The nanobody covered a largely helical surface of its target, a bacterial VRR-NUC domain-containing protein. Helices from the two ends of the chain formed this surface, offering exposed leucines among glutamines and charged side chains. All structures and binding effects described here were computed, and none was measured in a laboratory.

Target sequence: MSEKEWMAQVLQLADLLGWLCYHTHDSRRSREGFPDLVLAKAGRRTIFAELKTETGATTPAQDRWIATLRAAGDRVFVWRPADLLEVAQTLRE

Starting nanobody: QVQLQESGGGLVQAGGSLRLTCALSERPFRILLTGWFRQPPGKEREFVASLLRSTGSTHYTDSVKGRFTISRDNAENTLYLQMNSLKTEDTAVYYCAAYFGTGSGRDEVLTYWGQGTQVTVSS

Structure prediction before any mutation:
């Protein structure tokens, strides 16, 4: 499953579960390493998510963003297709 | 308690076919998302296929596209994985899984997994 297909699946699920979704369309206009998704829902803590294929690695820039956002108190995940059911559970919460 | 039971695994020659069945012990009011995962020998569990109830959308890992088909029988609460043109690299324990879109609270665990069925593809 490509990252694009994986993102489409996550976006479908997030939309179905009532989350507003933002994702980058053009990396040339985004800071290097910023998470692929920002998910928001009233009454819920915002989610930042980096999407990867089953074997894809995070880059140093992505790691820096993830660590910094977590240190600021934000929820940040790295999601792979094998995590699909855990993604659904998280979006329910 | 919801329980998932896989069946239909076994030993098959490469190029052969198997159909895996996942039966739920109860008829839950809503199953939002269903899927199949597999764990090859000595490897982590990996995604195989998913089916989203509301849209009917299906997704497959690249190595099984065009060979495997996920489906469900709404009346029987049964999930299927039709596996055609099997290869030795398809050898794994196959798990079915379900996520229910309804529950009584935010912290309620709504994901359920089967115990697995062995598929062995010989050359």
């Amino acid at each position: 499953m490509s990252e694009k297909e994986w993102m489409a699946q996550v976006l479908q699920l997030a939309d179905l579960l009532g989350w507003l979704c933002y994702h980058t369309h053009d990396s040339r206009r985004s800071r290097e390493g910023f998470p692929d998704l920002v998910l928001a829902k009233a009454g819920r803590r915002t989610i930042f998510a980096e999407l990867k294929t089953e074997t894809g690695a995070t880059t140093p820039a992505q790691d820096r963003w993830i660590a910094t956002l977590r240190a600021a108190g934000d929820r940040v995940f790295v999601w792979r297709p094998a995590d699909l059911l855990e993604v659904a559970q998280t979006l329910r919460e | 308690q919801v329980q998932l039971q896989e069946s239909g695994g076994g030993l098959v020659q490469a190029g052969g076919s198997l159909r895996l069945t996942c039966a739920l012990s109860e008829r839950p009011f809503r199953i939002l998302l269903t899927g199949w995962f597999r764990q090859p020998p000595g490897k982590e569990r990996e995604f195989v296929a998913s089916l989203l109830r509301s849209t009917g959308s299906t997704h497959y890992t690249d190595s099984v596209k065009g060979r495997f088909t996920i489906s469900r029988d709404n009346a029987e609460n049964t999930l299927y994985l039709q596996m055609n043109s099997l290869k030795t690299e398809d050898t794994a324990v196959y798990y079915c899984a379900a996520y229910f879109g309804t529950g009584s609270g935010r912290d309620e665990v709504l994901t359920y997994w089967g115990q697995g069925t062995q598929v062995t593809v010989s050359s």

Residues are numbered sequentially along each chain, not by an antibody scheme. At the start, the binder's CDR2 lay against target Q9, Q12 and L16, its framework covered P81 to L85, and its CDR3 reached A88, Q89 and R92. Each trial was built on the current lead, the best design up to that point.

## Trial 1: position 106

Benchmarked against the starting design, the variant with R to V at position 106 ranked higher for predicted binding. This CDR3 arginine had sat near target R44, while valine made no steady contact, so the gain probably came from removing repulsion between positive charges. The variant became the current lead.

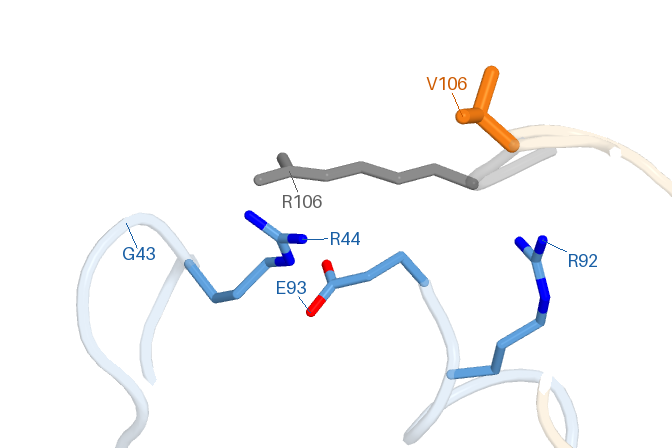
R to V at position 106 near target R44 and R92, with the old side chain gray, the new one orange and target residues blue. In every panel, a dashed line is a polar contact in that particular model; the text goes by what most predictions agree on, which may be fewer bonds.

## Trial 2: positions 99 and 108

The variant with Y to F at position 99 and E to D at position 108 showed far poorer predicted binding. In CDR3, Y99 had packed against target A88 and hydrogen-bonded to its backbone, while E108 only grazed Q89. The variant had no reliable pose, leaving the cause open.

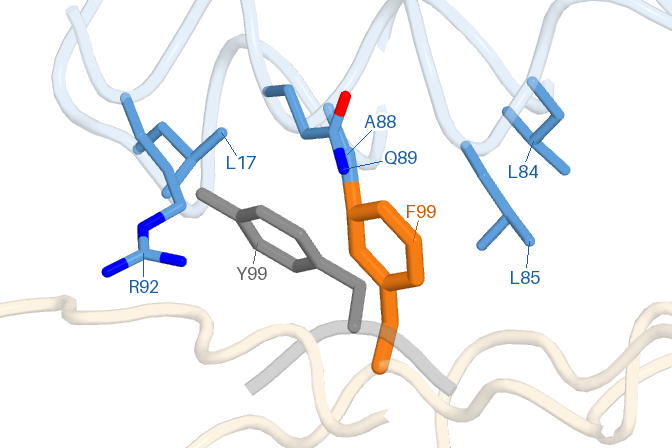
Y to F at position 99, near target A88, Q89 and R92.

## Trial 3: positions 99 and 111

The bottom line on Y to F at position 99 with T to S at position 111 was much poorer predicted binding. The changes removed tyrosine's hydroxyl and a methyl from CDR3's T111, which had rested on target L85. The binder could not be placed confidently, and neither change could be blamed individually.

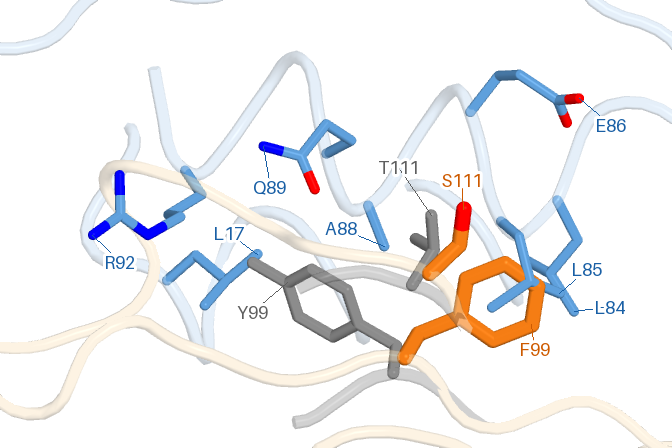
Y to F at position 99 and T to S at position 111, laid onto the earlier pose near target L85 and A88.

## Trial 4: positions 99 and 107

When it came to Y to N at position 99 and D to S at position 107, modelled binding got much worse. N99 only brushed target L85 and A88, and S107, previously without steady contact, brushed R92. Binder V109 took over packing on R92 from L110, but hydrogen bonds from T55 to target Q12 and from L110 to Q89 disappeared. Asparagine may have been too small and polar to replace the ring.

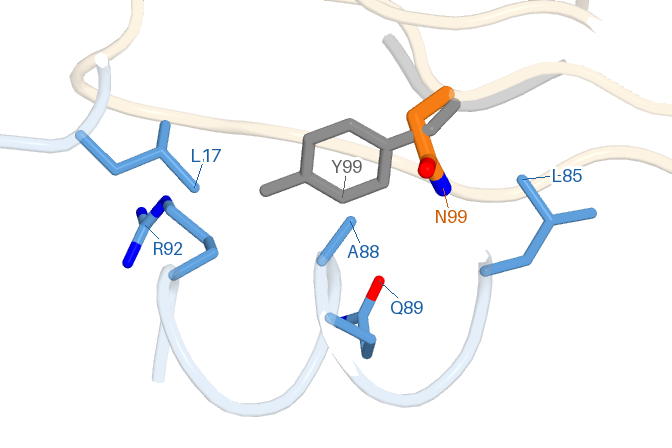
Y to N at position 99, near target L85 and A88.

## Trial 5: positions 52 and 57

The changes were L to H at position 52 and S to A at position 57, and the predicted hold was far looser. In CDR2, L52 had packed against target Q12 and L16, and S57 had hydrogen-bonded to Q12. Histidine is more polar and alanine lacks a hydroxyl, so either could have contributed, but no dependable pose emerged.

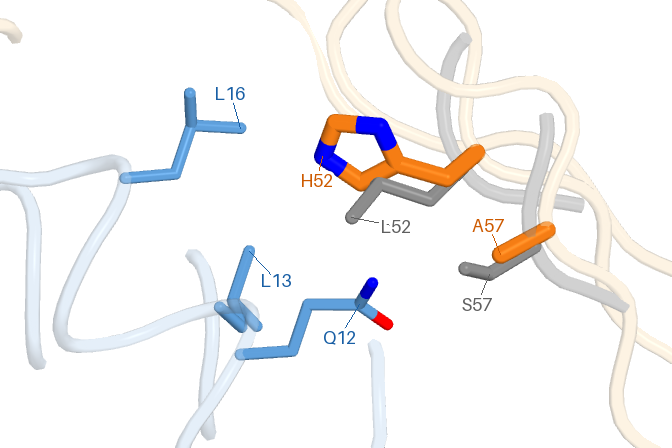
L to H at position 52 and S to A at position 57, laid onto the earlier pose near target Q12 and L16.

## Trial 6: positions 33, 54 and 111

Against the current lead, L to F at position 33, S to F at position 54 and T to D at position 111 ranked far lower for predicted binding. CDR1's L33 had packed on target L84, CDR2's S54 had skimmed L16, and T111 had covered L85. The pose was uncertain, though crowding or a charge against leucine were plausible causes.

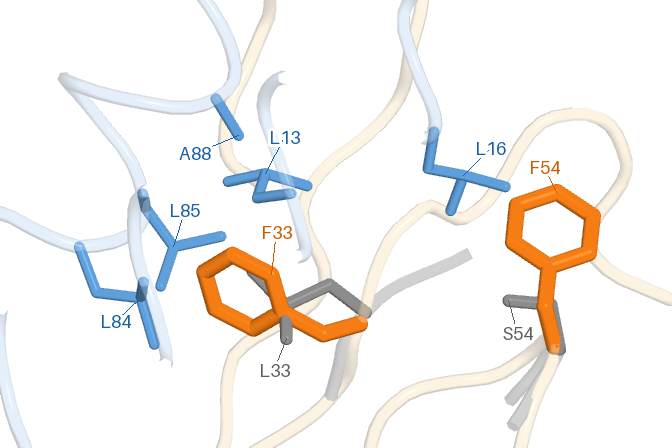
L to F at position 33 and S to F at position 54, laid onto the earlier pose near target L16 and L84.

## Trial 7: positions 55 and 108

The variant with T to V at position 55 and E to D at position 108 showed much poorer computed binding, with no trustworthy pose. Valine has threonine's shape but could not supply CDR2's side-chain hydrogen bond to target Q12. Shortening E108, beside Q89, may also have mattered.

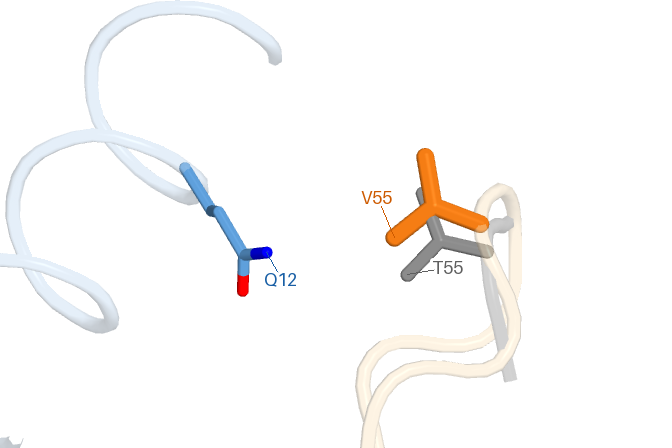
T to V at position 55, beside target Q12.

## Trial 8: positions 52, 99 and 109

For L to F at position 52, Y to F at position 99 and V to A at position 109, the bottom line was improved predicted binding. F52 added target Q9 and L13 to leucine's contacts with Q12 and L16. F99 gave up the hydrogen bond but packed against L17, A88, Q89 and R92, showing that the hydroxyl was dispensable here. Position 109 lost its faint contact with Q89, and binder L110 its hydrogen bond there. Broader packing seemingly outweighed these losses, and all three changes were kept.

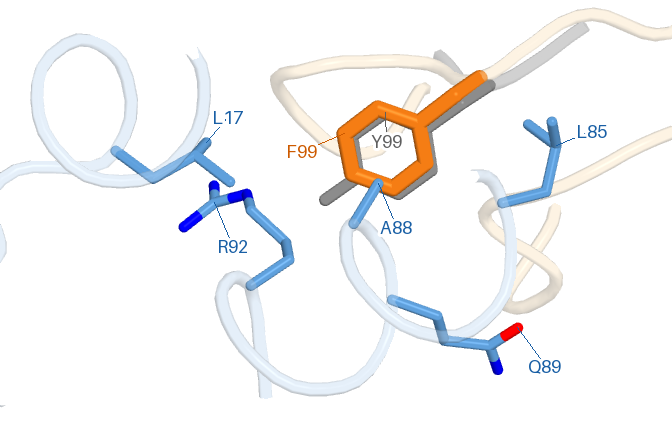
Y to F at position 99, near target L17, A88, Q89 and R92.

## Trial 9: position 32

With L to R at position 32, predicted binding got far worse. This CDR1 leucine had packed against target L16 and L17. Arginine retained only L16, and binder F52 lost its own contact with L16, suggesting that a long, charged side chain disrupted this nonpolar cluster.

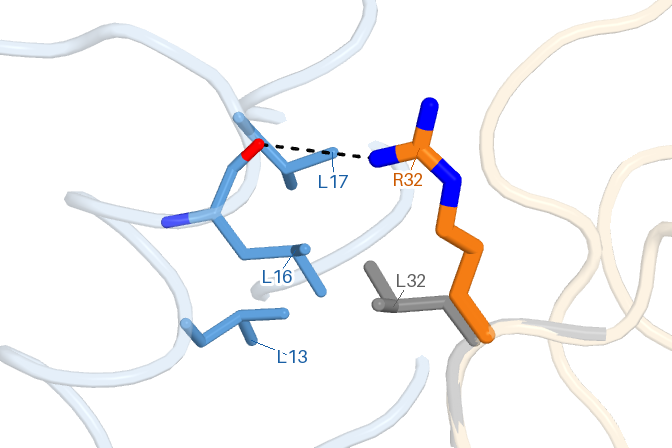
L to R at position 32, near target L16 and L17.

## Trial 10: positions 54 and 59

The changes were S to R at position 54 and H to F at position 59, and the modelled hold was tighter. Where serine had skimmed target L16, R54 formed a salt bridge with D15. Also in CDR2, F59 extended histidine's contact with Q9 to E5 and A8. Either could have helped, although binder L110 stopped packing on R92. Both entered the current lead.

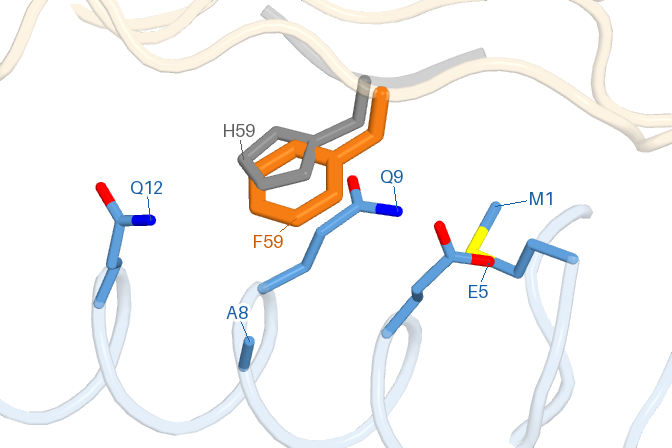
H to F at position 59, near target E5, A8 and Q9.

## Trial 11: positions 33 and 59

Compared with the current lead, L to F at position 33 with F to L at position 59 ranked far lower for predicted binding. F33 added target A88 to L13 and L84, while L59 traded E5 and A8 for M1 and W6. The pose shifted, gaining some packing but breaking hydrogen bonds from binder S50 to Q9 and S57 to Q12. The extra packing apparently did not compensate.

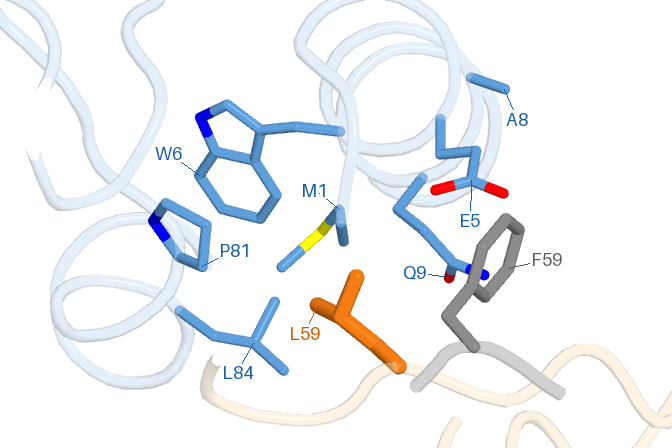
F to L at position 59, near target M1, E5, W6, A8 and Q9.

## Trial 12: positions 57, 59 and 108

The variant with S to T at position 57, F to H at position 59 and E to D at position 108 showed poorer predicted binding. T57 preserved the hydrogen bond to target Q12, but H59 touched only Q9, and D108 lost a marginal contact with R92. Binder L110 regained R92. Reduced packing at 59 was a plausible explanation.

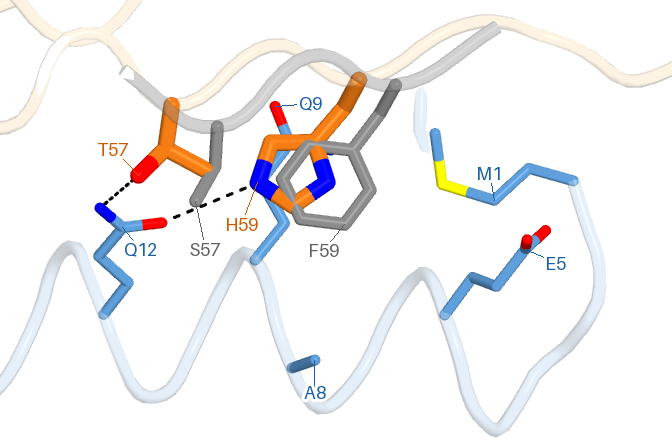
S to T at position 57 and F to H at position 59, near target E5, A8, Q9 and Q12.

## Trial 13: positions 50 and 54

The bottom line on S to A at position 50 and R to Y at position 54 was far poorer computed binding. These CDR2 changes removed the hydroxyl bonded to target Q9 and the charge paired with D15. Without a reliable pose, their effects could not be separated.

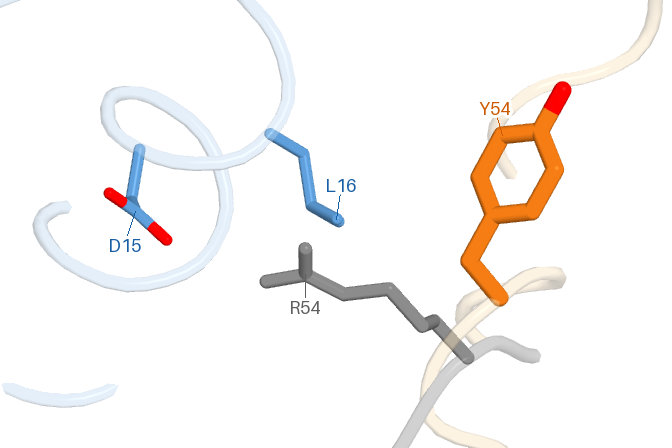
R to Y at position 54, near target D15 and L16.

## Trial 14: positions 50 and 59

When it came to S to N at position 50 and F to N at position 59, predicted binding got much worse, and placement became uncertain. Asparagine may have been too bulky for serine's hydrogen bond to target Q9, or too small to replace the ring along E5, A8 and Q9.

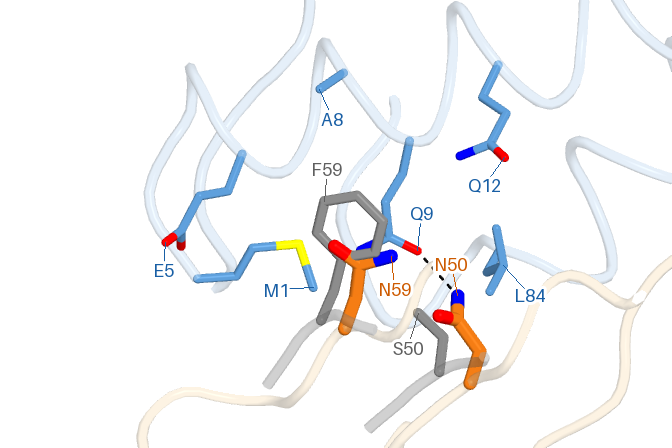
S to N at position 50 and F to N at position 59, near target E5, A8 and Q9.

## Trial 15: positions 33, 106 and 109

The changes were L to S at position 33, V to Y at position 106 and A to V at position 109, and the expected hold was far looser. L33 had packed on target L13 and L84, V106 by now lay against L16 and L17, and A109's backbone hydrogen-bonded to R92. Lost packing or CDR3 crowding might explain it, but no convincing pose was found.

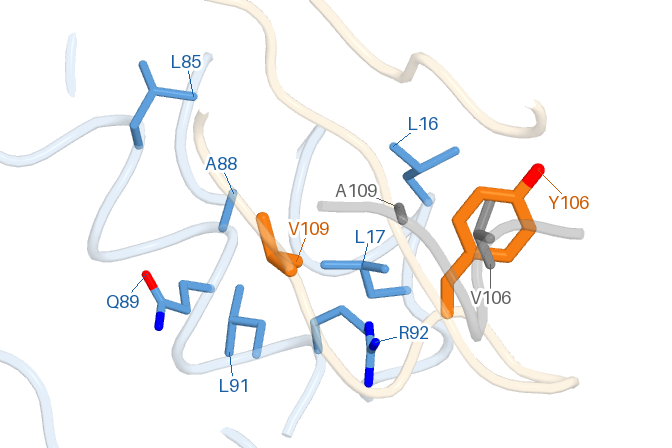
V to Y at position 106 and A to V at position 109, laid onto the earlier pose near target L16, L17 and R92.

## Trial 16: positions 54, 99 and 110

Benchmarked against the current lead, R to K at position 54, F to K at position 99 and L to V at position 110 ranked much lower for predicted binding. K54 retained a charge for target D15, and L110 had only grazed R92. The likeliest problem was replacing a ring packed against L17, A88 and R92 with a positive charge, though no settled pose confirmed this.

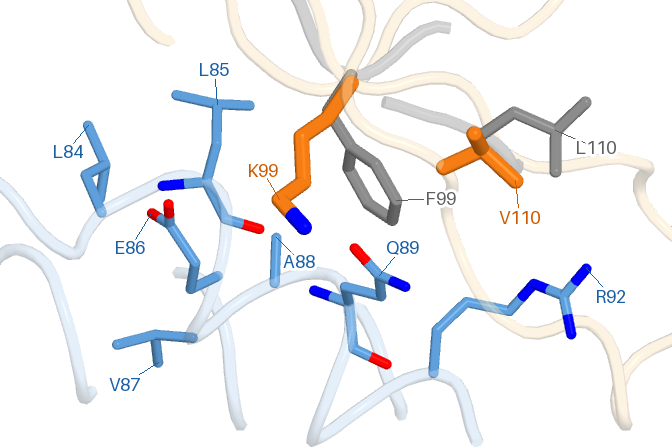
F to K at position 99 and L to V at position 110, laid onto the earlier pose near target A88 and R92.

## Trial 17: positions 110 and 111

The variant with L to Q at position 110 and T to S at position 111 showed better predicted binding. Q110 remained peripheral, brushing target Q89 and R92. S111 kept threonine's packing on L85 and added hydrogen bonds to L85's backbone and, through its own backbone, to Q89. These may have outweighed the lost bond from binder S57 to Q12. Both changes were carried forward.

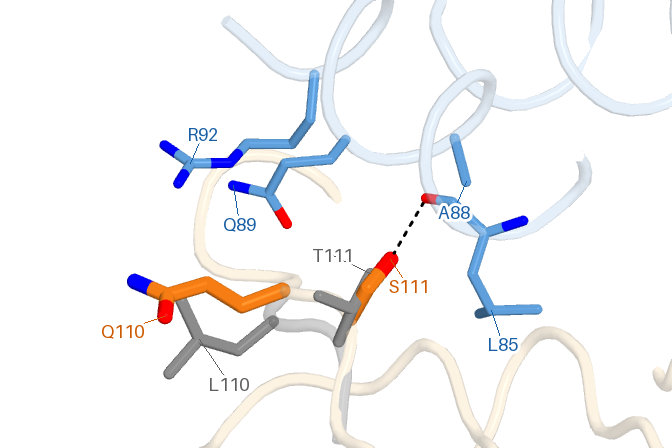
L to Q at position 110 and T to S at position 111, near target L85, Q89 and R92.

## Trial 18: positions 52 and 99

For F to I at position 52 and F to M at position 99, the bottom line was poorer modelled binding. I52 lost target Q9, while M99 exchanged L17 and R92 for L85 and Q89. Binder S57 regained its bond to Q12, but salt bridges from R45 to target E86 and R54 to D15 vanished, as did V106's contact with L16. The rings may have helped seat the wider interface.

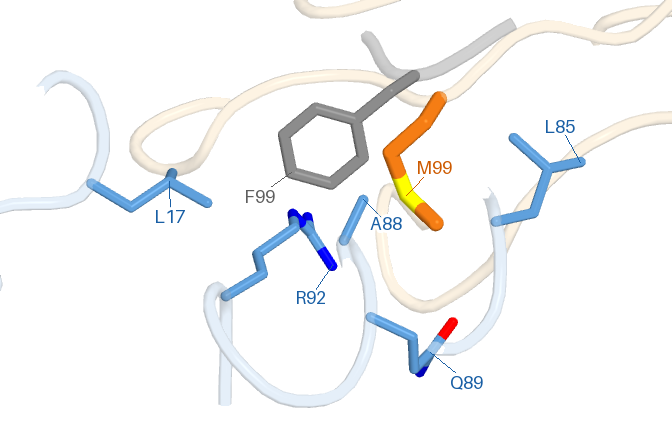
F to M at position 99, near target L17, L85, A88, Q89 and R92.

## Trial 19: positions 50, 57 and 59

With S to F at position 50, S to R at position 57 and F to E at position 59, predicted binding got far worse. S57 had only skimmed target Q12, but F50 could not replace serine's hydrogen bond to Q9, and E59 risked repulsion from E5. With no credible pose, these remained possibilities.

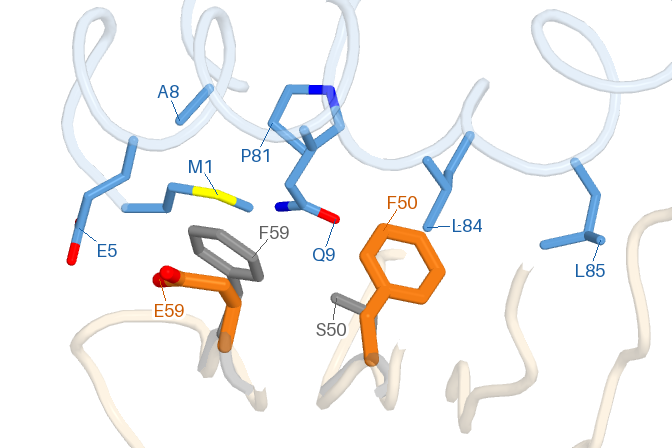
S to F at position 50 and F to E at position 59, laid onto the earlier pose near target E5, A8 and Q9.

## What the target wanted

The best design came from trial 17. It ranked far above the start for predicted binding, and its interface was modelled with confidence.

Final nanobody: QVQLQESGGGLVQAGGSLRLTCALSERPFRILLTGWFRQPPGKEREFVASLFRRTGSTFYTDSVKGRFTISRDNAENTLYLQMNSLKTEDTAVYYCAAFFGTGSGVDEAQSYWGQGTQVTVSS

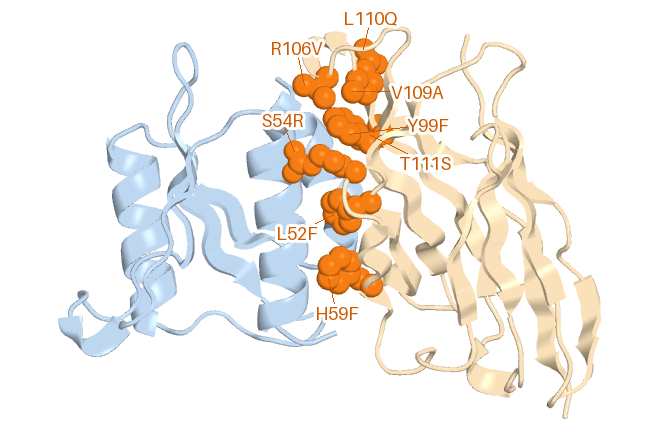
The final complex, with the target pale blue, the binder pale orange and side chains that differ from the start as orange spheres.

The predictions favored a nonpolar core. Binder L32, L33 and V106 covered target L16, L17 and L84, while F37, F47, A97 and W113 covered the stretch from P81 to L85. Phenylalanine suited position 52 against Q9, Q12 and L13, position 59 against E5, A8 and Q9, and position 99 against L17, A88 and R92.

Around that core, they favored small hydroxyl-bearing residues, with S50 bonding to target Q9, T55 to Q12 and S111 to the L85 backbone. Positive side chains met acidic ones, pairing binder R54 with D15, R45 with E86 and K65 with E5.

The clearest things to avoid were arginine at 32, against the target's leucines, and at 106, near its R44, since each position was tested alone. Evidence from combined changes also argued against replacing the three phenylalanines with smaller or charged residues, or altering L33 or S50.